Engineer: The target is a DUF2642 domain-containing protein from Paenibacillus: MNQPYAVQPQPIFEVQPFVVQALQSLLGQTLVLETPRGSVSGALKDVKPDHVVVHGTDGNLYFVAVCHIIWIMPVK

The starting binder is an antibody Fv: VH: EVQLVQSGAEVKKPGSSVKVSCKASGYPFSINLLSWVRQAPGQGLEWMGEIIPIYGTTYYAQKFQGRVTITADESTSTAYMELSSLRSEDTAVYYCARLIGSENNPPYWGQGTLVTVSS VL: NFMLTQPHSVSESPGKTVTISCTRSSGSIGDIKIQWYQQRPGSAPTTVIYRNSKRPSGVPDRFSGSIDSSSNSASLTISGLKTEDEADYYCQSYDSSANVYVFGGGTKLTVL

Folding the sequences together gives this model.
């Protein structure tokens, strides 16, 4: 006898640990982040599991969702 | 309207510490950078450091690294700057400021706090 | 790491036009945003120009800002000078590569 259980929906917390690890290694450095709405260039000020904080070259402070980062370019 | 209101003037002895407060209103304090800048008598403006209040993330100018501590209290929208091991050359007016404005939010300065360091 | 260099002083007669320069030492002026502050004696700085050329509400349109890539500098221009414009003027920007704010040395404007 093998009765399958009904599959319950489970919340999925999508964590991108290698992207977060790469971003953490760039703290305090200048980078370019590509998002679907455009690029953000500036100093990486903080890294959180779900977003990063960038002080842009334009002077604005950006809170960028990690799940919306397409690519990361370190800038020296 | 944006206001940055600082604590009153202080007279300190060499070797002591000073803590200056800056109460912010009229903008989202927690998610905006706040800087501290000082000006010695007859001199120019000197950036000391900054904070992102929501996370307490700080960056300090190299000259002040190890002597300055910047903190924020989100519940009161108040930032603090503490400068330790005071010397006579630390006599200055200390300002809190938002230094780079966004597209529709220009920079704004507190009124300044005179700290006099004398024996 | 860059510096912002200003003349130590400038002077001009009432009703005339003055320009205060702010020269970036390394890297391009076009890669940063320049703020301009006015400071009267005994008072806190106030913003007269931000993001190169924007005026805050309440700042007269006789204050203008520009940048020039050929001289690698920003300029604050004050037309129709008034005696109340006599003050120290500072340019300022953010150096993202060094993660610091940079101020010019300041310019004393005298209106004679």
């Amino acid at each position: 006898m093998n009765q399958p259980y009904a599959v319950q929906p489970q919340p999925i917390f999508e964590v991108q640990p290698f992207v977060v690890q790469a971003l953490q290694s760039l703290l305090g450095q200048t980078l370019v982040l590509e998002t679907p709405r455009g690029s953000v260039s500036g100093a990486l000020k903080d890294v959180k599991p779900d977003h990063v904080v960038v002080h842009g070259t334009d002077g604005n402070l950006y809170f960028v969702a990690v799940c919306h980062i397409i690519w990361i370019m370190p800038v020296k | 309207e944006v206001q940055l209101v600082q604590s009153g003037a202080e007279v300190k002895k060499p070797g002591s510490s000073v803590k200056v407060s800056c109460k912010a209103s009229g903008y989202p304090f927690s998610i905006n950078l706040l800087s501290w800048v000082r000006q010695a008598p007859g001199q120019g403006l000197e950036w000391m450091g900054e904070i992102i209040p929501i996370y307490g993330t700080t960056y300090y100018a190299q000259k002040f690294q190890g002597r300055v501590t910047i903190t924020a209290d989100e519940s009161t929208s108040t930032a603090y700057m503490e400068l330790s091991s005071l010397r006579s050359e630390d006599t200055a007016v200390y300002y809190c400021a938002r230094l780079i404005g966004s597209e529709n939010n220009p920079p704004y300065w507190g009124q300044g706090t005179l700290v006099t360091v004398s024996s | 790491n860059f510096m912002l260099t200003q003349p130590h002083s400038v002077s001009e007669s009432p009703g005339k036009t003055v320009t205060i320069s702010c020269t970036r030492s390394s890297g391009s002026i076009g890669d940063i945003k320049i703020q301009w502050y006015q400071q009267r004696p005994g008072s806190a700085p106030t913003t007269v120009i931000y993001r190169n050329s924007k005026r805050p509400s309440g700042v007269p349109d006789r204050f203008s800002g520009s940048i020039d890539s050929s001289s690698n500098s920003a300029s604050l221009t004050i037309s129709g000078l008034k005696t109340e414009d006599e003050a120290d003027y500072y340019c300022q920007s953010y150096d993202s590569s060094a993660n610091v704010y940079v101020f010019g040395g300041g310019t004393k404007l005298t209106v004679l």

Where do they meet?

Analyst: Mostly on the target's strands, with each chain numbered sequentially. Target K45 pairs with heavy-chain E50, both chains surround target H55, and the heavy chain covers target L61 and F63. Every structure and effect here is computed rather than measured, with designs compared by scoring their modelled interfaces.

Engineer: What happens with heavy-chain T57K plus light-chain K33H?

Analyst: The design is predicted to bind worse, so the start remains the working design. Lysine loses threonine's hydrogen bond to target D46, while histidine settles against target D58. The lost bond may be the cost, but the changes aren't separated.

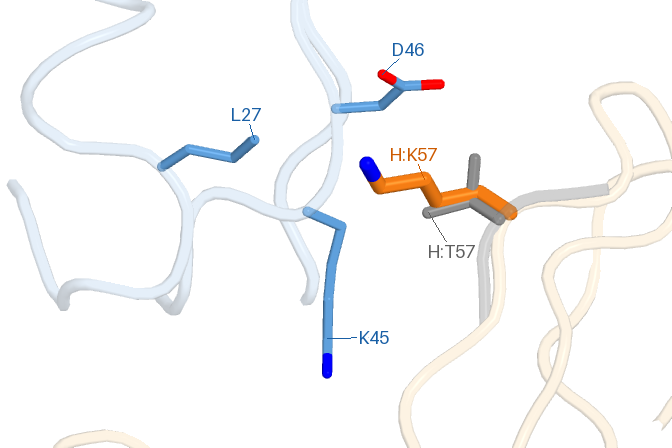
Heavy-chain T57K, with the old side chain gray, the new one orange, and target L27, K45 and D46 blue. The close-ups each come from a single predicted structure, whose polar contacts are dashed; the text counts only contacts that most of the models share.

Engineer: And heavy-chain L33M with light-chain Y101S?

Analyst: Predicted affinity is lower. Methionine keeps leucine's contacts with target H55 and L61, but serine gives up tyrosine's packing against H55. Either change could be responsible.

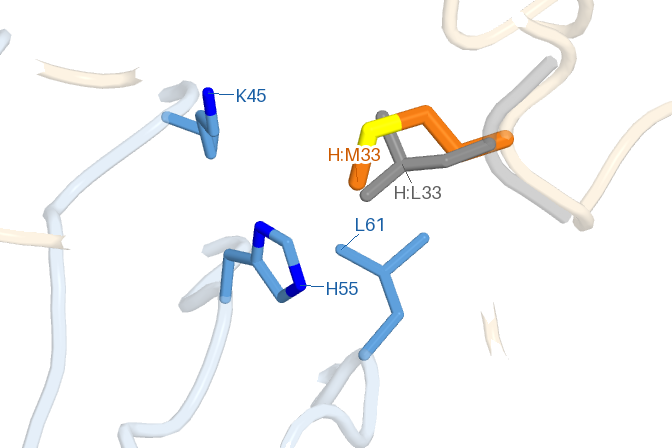
Heavy-chain L33M beside target K45, H55 and L61.

Engineer: How about heavy-chain G101H with light-chain S96A?

Analyst: This pair is predicted to bind better and gives the new working design. In CDR-H3, histidine rests against target G59, where glycine had no stable contact. In CDR-L3, a backbone hydrogen bond to target T30 disappears, and light-chain Y94 switches its hydrogen bond from target K45 to H55. Neither change can take the credit alone here.

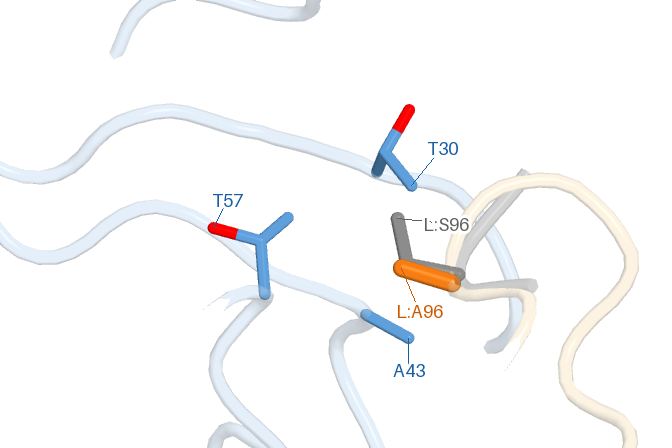
Light-chain S96A near target T30, A43 and T57.

Engineer: What does heavy-chain I31V do?

Analyst: Predicted affinity is about the same, and isoleucine stays. Both residues reach target F63 from CDR-H1, so the extra carbon seems dispensable.

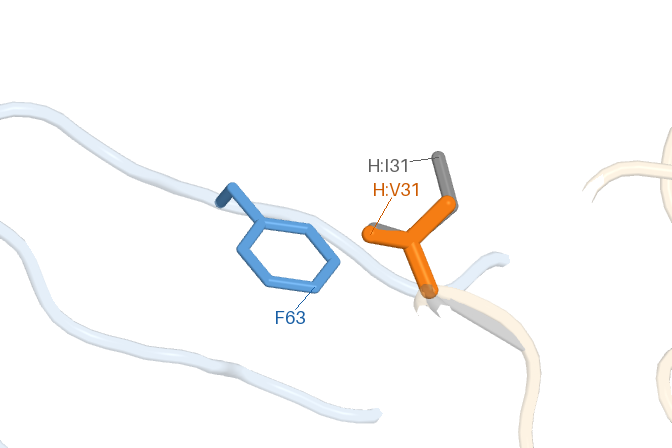
Heavy-chain I31V beside target F63.

Engineer: Heavy-chain L33K together with heavy-chain Y59A?

Analyst: They are expected to hurt. Lysine hydrogen-bonds to target H55 and the G59 backbone, but loses leucine's packing against target K45. Alanine removes tyrosine's packing there too, along with its bond to the K45 backbone. The binder shifts and heavy-chain E50 loses its salt bridge, suggesting a disrupted hold on that target lysine.

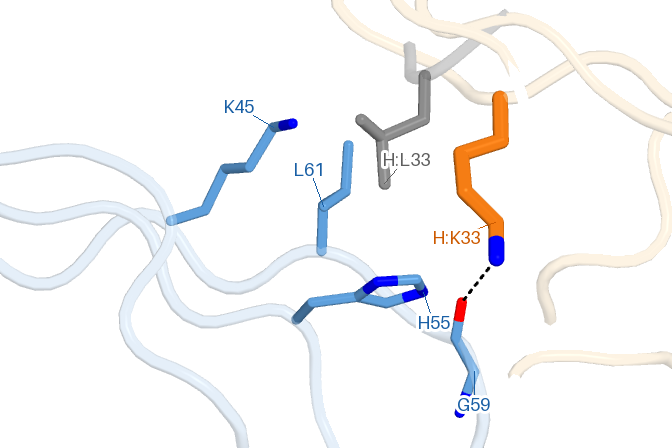
Heavy-chain L33K among target K45, H55, G59 and L61.

Engineer: What about light-chain A96D?

Analyst: It is inferior by the score. Alanine only grazes the target, whereas aspartate contacts target T57 and makes a backbone hydrogen bond to T30. Those gains don't explain the result; partly burying a charge may be costly.

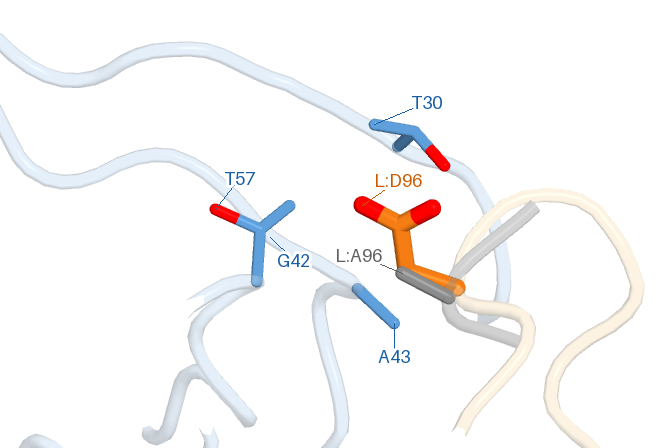
Light-chain A96D near target T30, G42, A43 and T57.

Engineer: And light-chain Y101P?

Analyst: It comes out about level by the score, so tyrosine stays. Proline loses the contact with target H55, while CDR-H3 gains contacts with target G59 and N60, which may compensate.

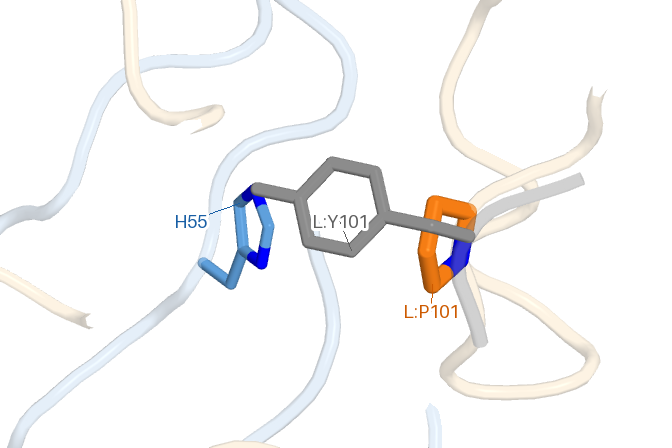
Light-chain Y101P beside target H55.

Engineer: How does heavy-chain L33F fare?

Analyst: It is predicted to bind about equally, and leucine stays. Phenylalanine keeps the contacts with target K45 and L61 but loses H55. There appears to be room for a larger hydrophobic side chain.

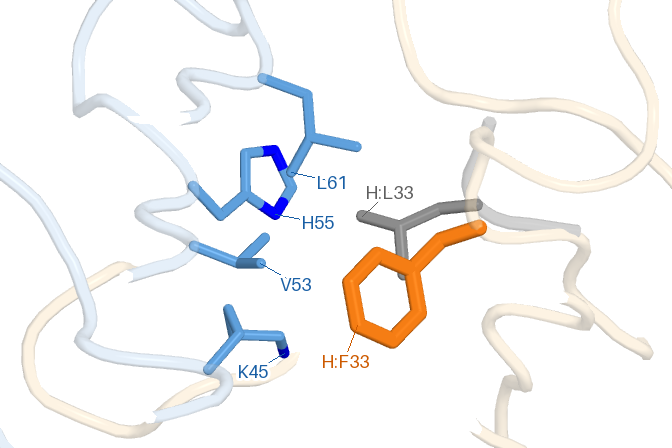
Heavy-chain L33F among target K45, V53, H55 and L61.

Engineer: What about heavy-chain Y55D?

Analyst: It is expected to reduce affinity. This CDR-H2 tyrosine lies against target K48 and H51 and hydrogen-bonds to H51. Aspartate forms a salt bridge with K48, but loses H51 and approaches the negative target D46. Repulsion and lost ring contacts probably outweigh the new pairing.

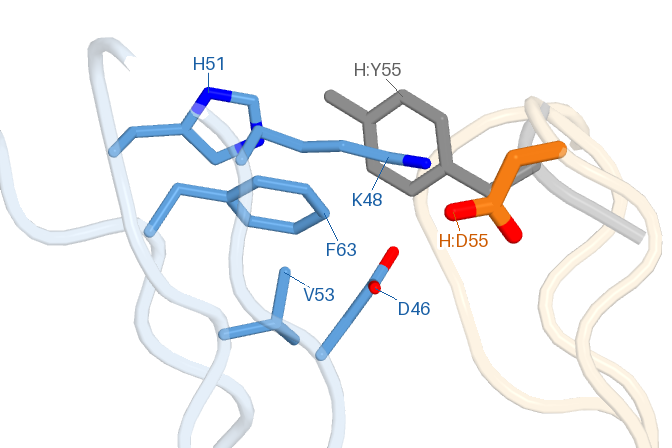
Heavy-chain Y55D with target D46, K48, H51, V53 and F63.

Engineer: Light-chain N99E combined with light-chain Y101A?

Analyst: Predicted affinity is far lower. In the working design, asparagine hydrogen-bonds to target K45 and tyrosine leans on target H55. The changed antibody cannot be placed reliably, so there are no new contacts to explain the drop.

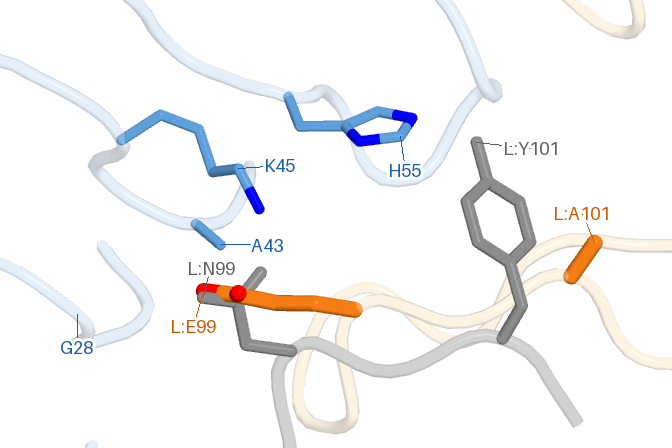
Light-chain N99E and Y101A with target G28, A43, K45 and H55.

Engineer: What does light-chain Y94G do?

Analyst: The design is predicted to bind much worse. This CDR-L3 tyrosine both packs against and hydrogen-bonds to target H55, while glycine makes no lasting contact. Removing the ring probably leaves a gap and may loosen the loop.

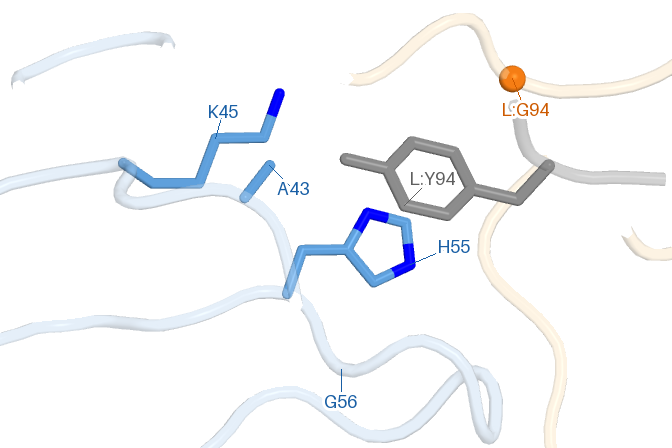
Light-chain Y94G near target A43, K45, H55 and G56.

Engineer: And light-chain Y94F?

Analyst: It is expected to enhance affinity and joins the working design. Phenylalanine loses the hydrogen bond but keeps the ring against target H55 and adds contact with A43. The backbones of light-chain A96 and S97 also gain hydrogen bonds to target T30. Taken with glycine, this suggests that the ring matters and sits better without its hydroxyl.

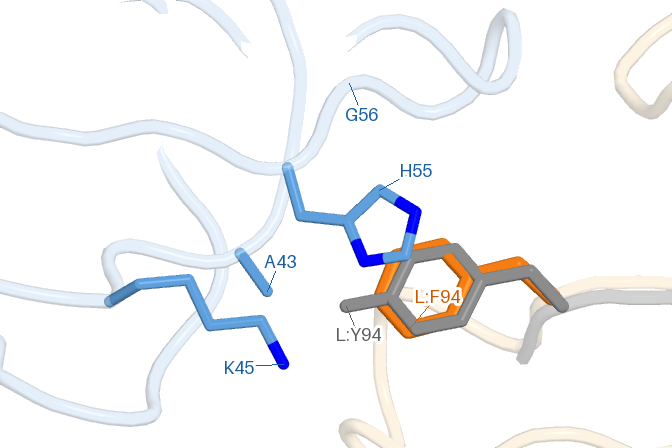
Light-chain Y94F near target A43, K45, H55 and G56.

Engineer: How about heavy-chain I52L?

Analyst: Predicted affinity is higher, and leucine is carried forward. Isoleucine only brushes target K45, D46 and V53, whereas leucine fits against the hydrophobic V53 and F63. The two are the same size, so branching farther from the backbone probably suits this patch. CDR-H3 also gains packing with target L61 and a backbone hydrogen bond to N60.

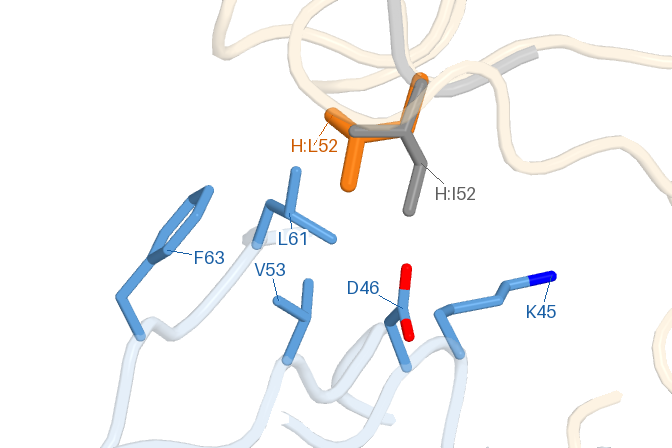
Heavy-chain I52L among target K45, D46, V53, L61 and F63.

Engineer: What happens with light-chain A96H?

Analyst: It is expected to make little difference, so alanine stays. Histidine keeps the backbone bond to target T30 and trades contact with G42 for G56 and T57. Several heavy-chain contacts are lost, perhaps cancelling any gain.

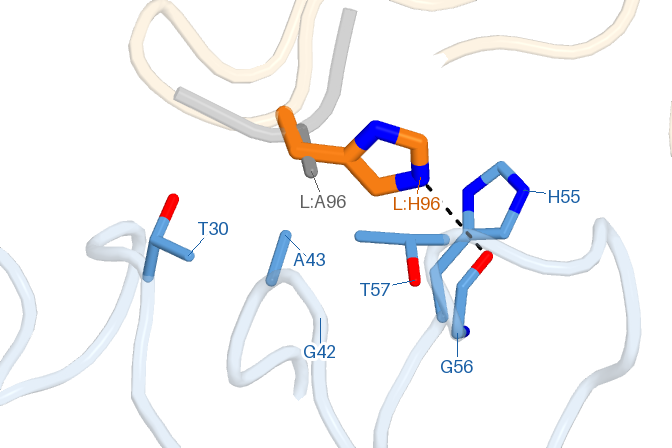
Light-chain A96H near target T30, G42, G56 and T57.

Engineer: And light-chain A96L?

Analyst: By the score it is far inferior. Leucine keeps alanine's contacts and adds target A43 and T57, but light-chain F94 loses A43, light-chain S97 loses its bond to target T30, and heavy-chain L33 loses target H55. Since histidine is tolerated, size alone is an unlikely cause; leucine's branched shape may crowd its neighbours.

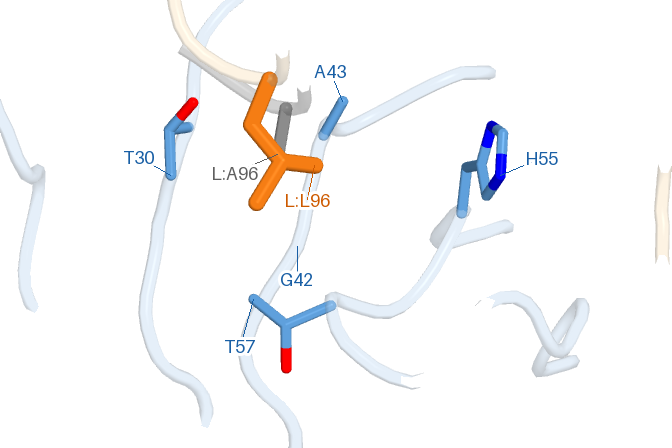
Light-chain A96L near target T30, G42, A43 and T57.

Engineer: What about light-chain A96S?

Analyst: Predicted affinity is essentially unchanged, and alanine stays. Serine makes the same contacts with target T30 and G42. This hints that heavy-chain G101H supplied the earlier paired gain, though the surrounding design now differs.

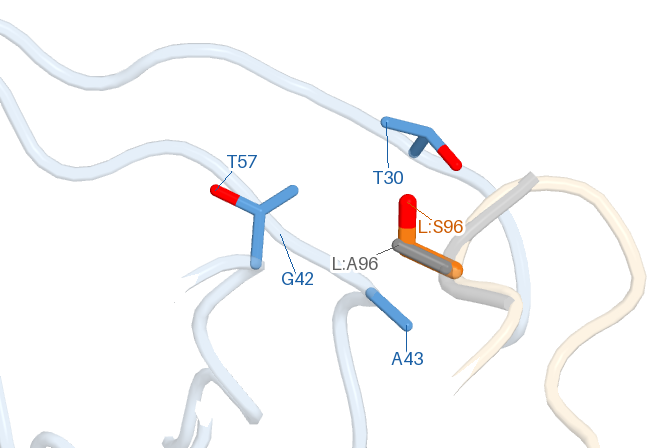
Light-chain A96S near target T30, G42, A43 and T57.

Engineer: Heavy-chain H101E with light-chain F94Y?

Analyst: Together they are expected to hurt. Glutamate loses histidine's backbone hydrogen bonds to target G59 and N60. Tyrosine bonds to target K45 but gives up A43. Tyrosine already ranks below phenylalanine here, so glutamate's share is uncertain.

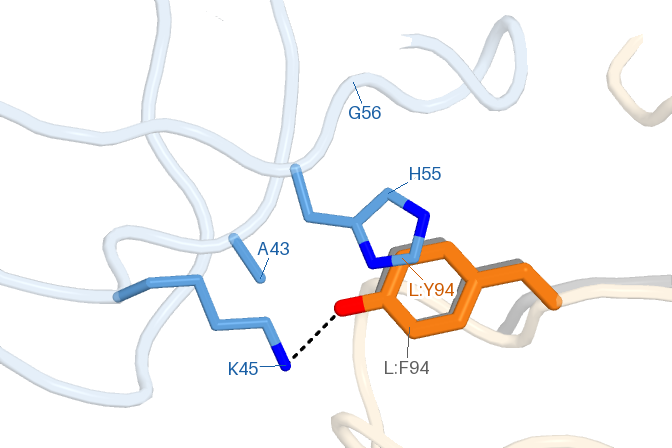
Light-chain F94Y near target A43, K45, H55 and G56.

Engineer: Which design is best overall?

Analyst: The one carrying heavy-chain I52L and G101H with light-chain Y94F and S96A. Its interface is confidently modelled, and it is predicted to bind far better than the start: VH: EVQLVQSGAEVKKPGSSVKVSCKASGYPFSINLLSWVRQAPGQGLEWMGEILPIYGTTYYAQKFQGRVTITADESTSTAYMELSSLRSEDTAVYYCARLIHSENNPPYWGQGTLVTVSS VL: NFMLTQPHSVSESPGKTVTISCTRSSGSIGDIKIQWYQQRPGSAPTTVIYRNSKRPSGVPDRFSGSIDSSSNSASLTISGLKTEDEADYYCQSFDASANVYVFGGGTKLTVL

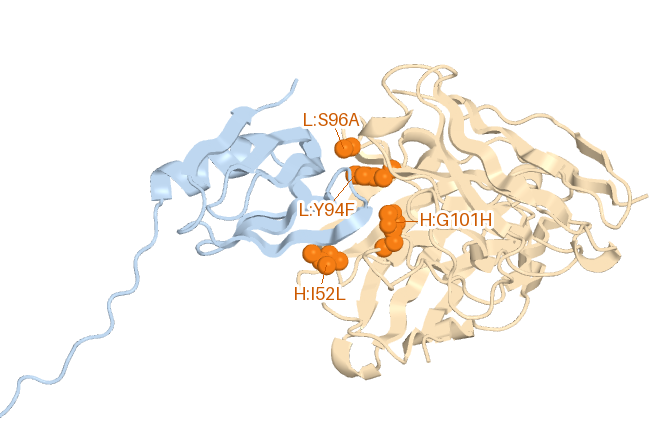
The final complex, with the target pale blue, the binder pale orange, and side chains that differ from the start as orange spheres.

Engineer: So what does this target want from a binder?

Analyst: The predictions favor well-fitted hydrophobic side chains on its strands: phenylalanine at light-chain 94 against target A43 and H55, leucine at heavy-chain 52 against target V53 and F63, and leucine or phenylalanine at heavy-chain 33 over target L61.

Around these, they favor heavy-chain Y55 against target K48 and H51. With less direct evidence, they favor keeping the polar contacts of heavy-chain E50, T57 and Y59 and light-chain N99 with target K45 and D46, and placing heavy-chain H101 along target G59 and N60.

Light-chain 96 accepts alanine, serine or histidine. The predictions argue against leucine or aspartate there, against removing the ring at light-chain 94, and against aspartate at heavy-chain 55, despite the salt bridge it offers.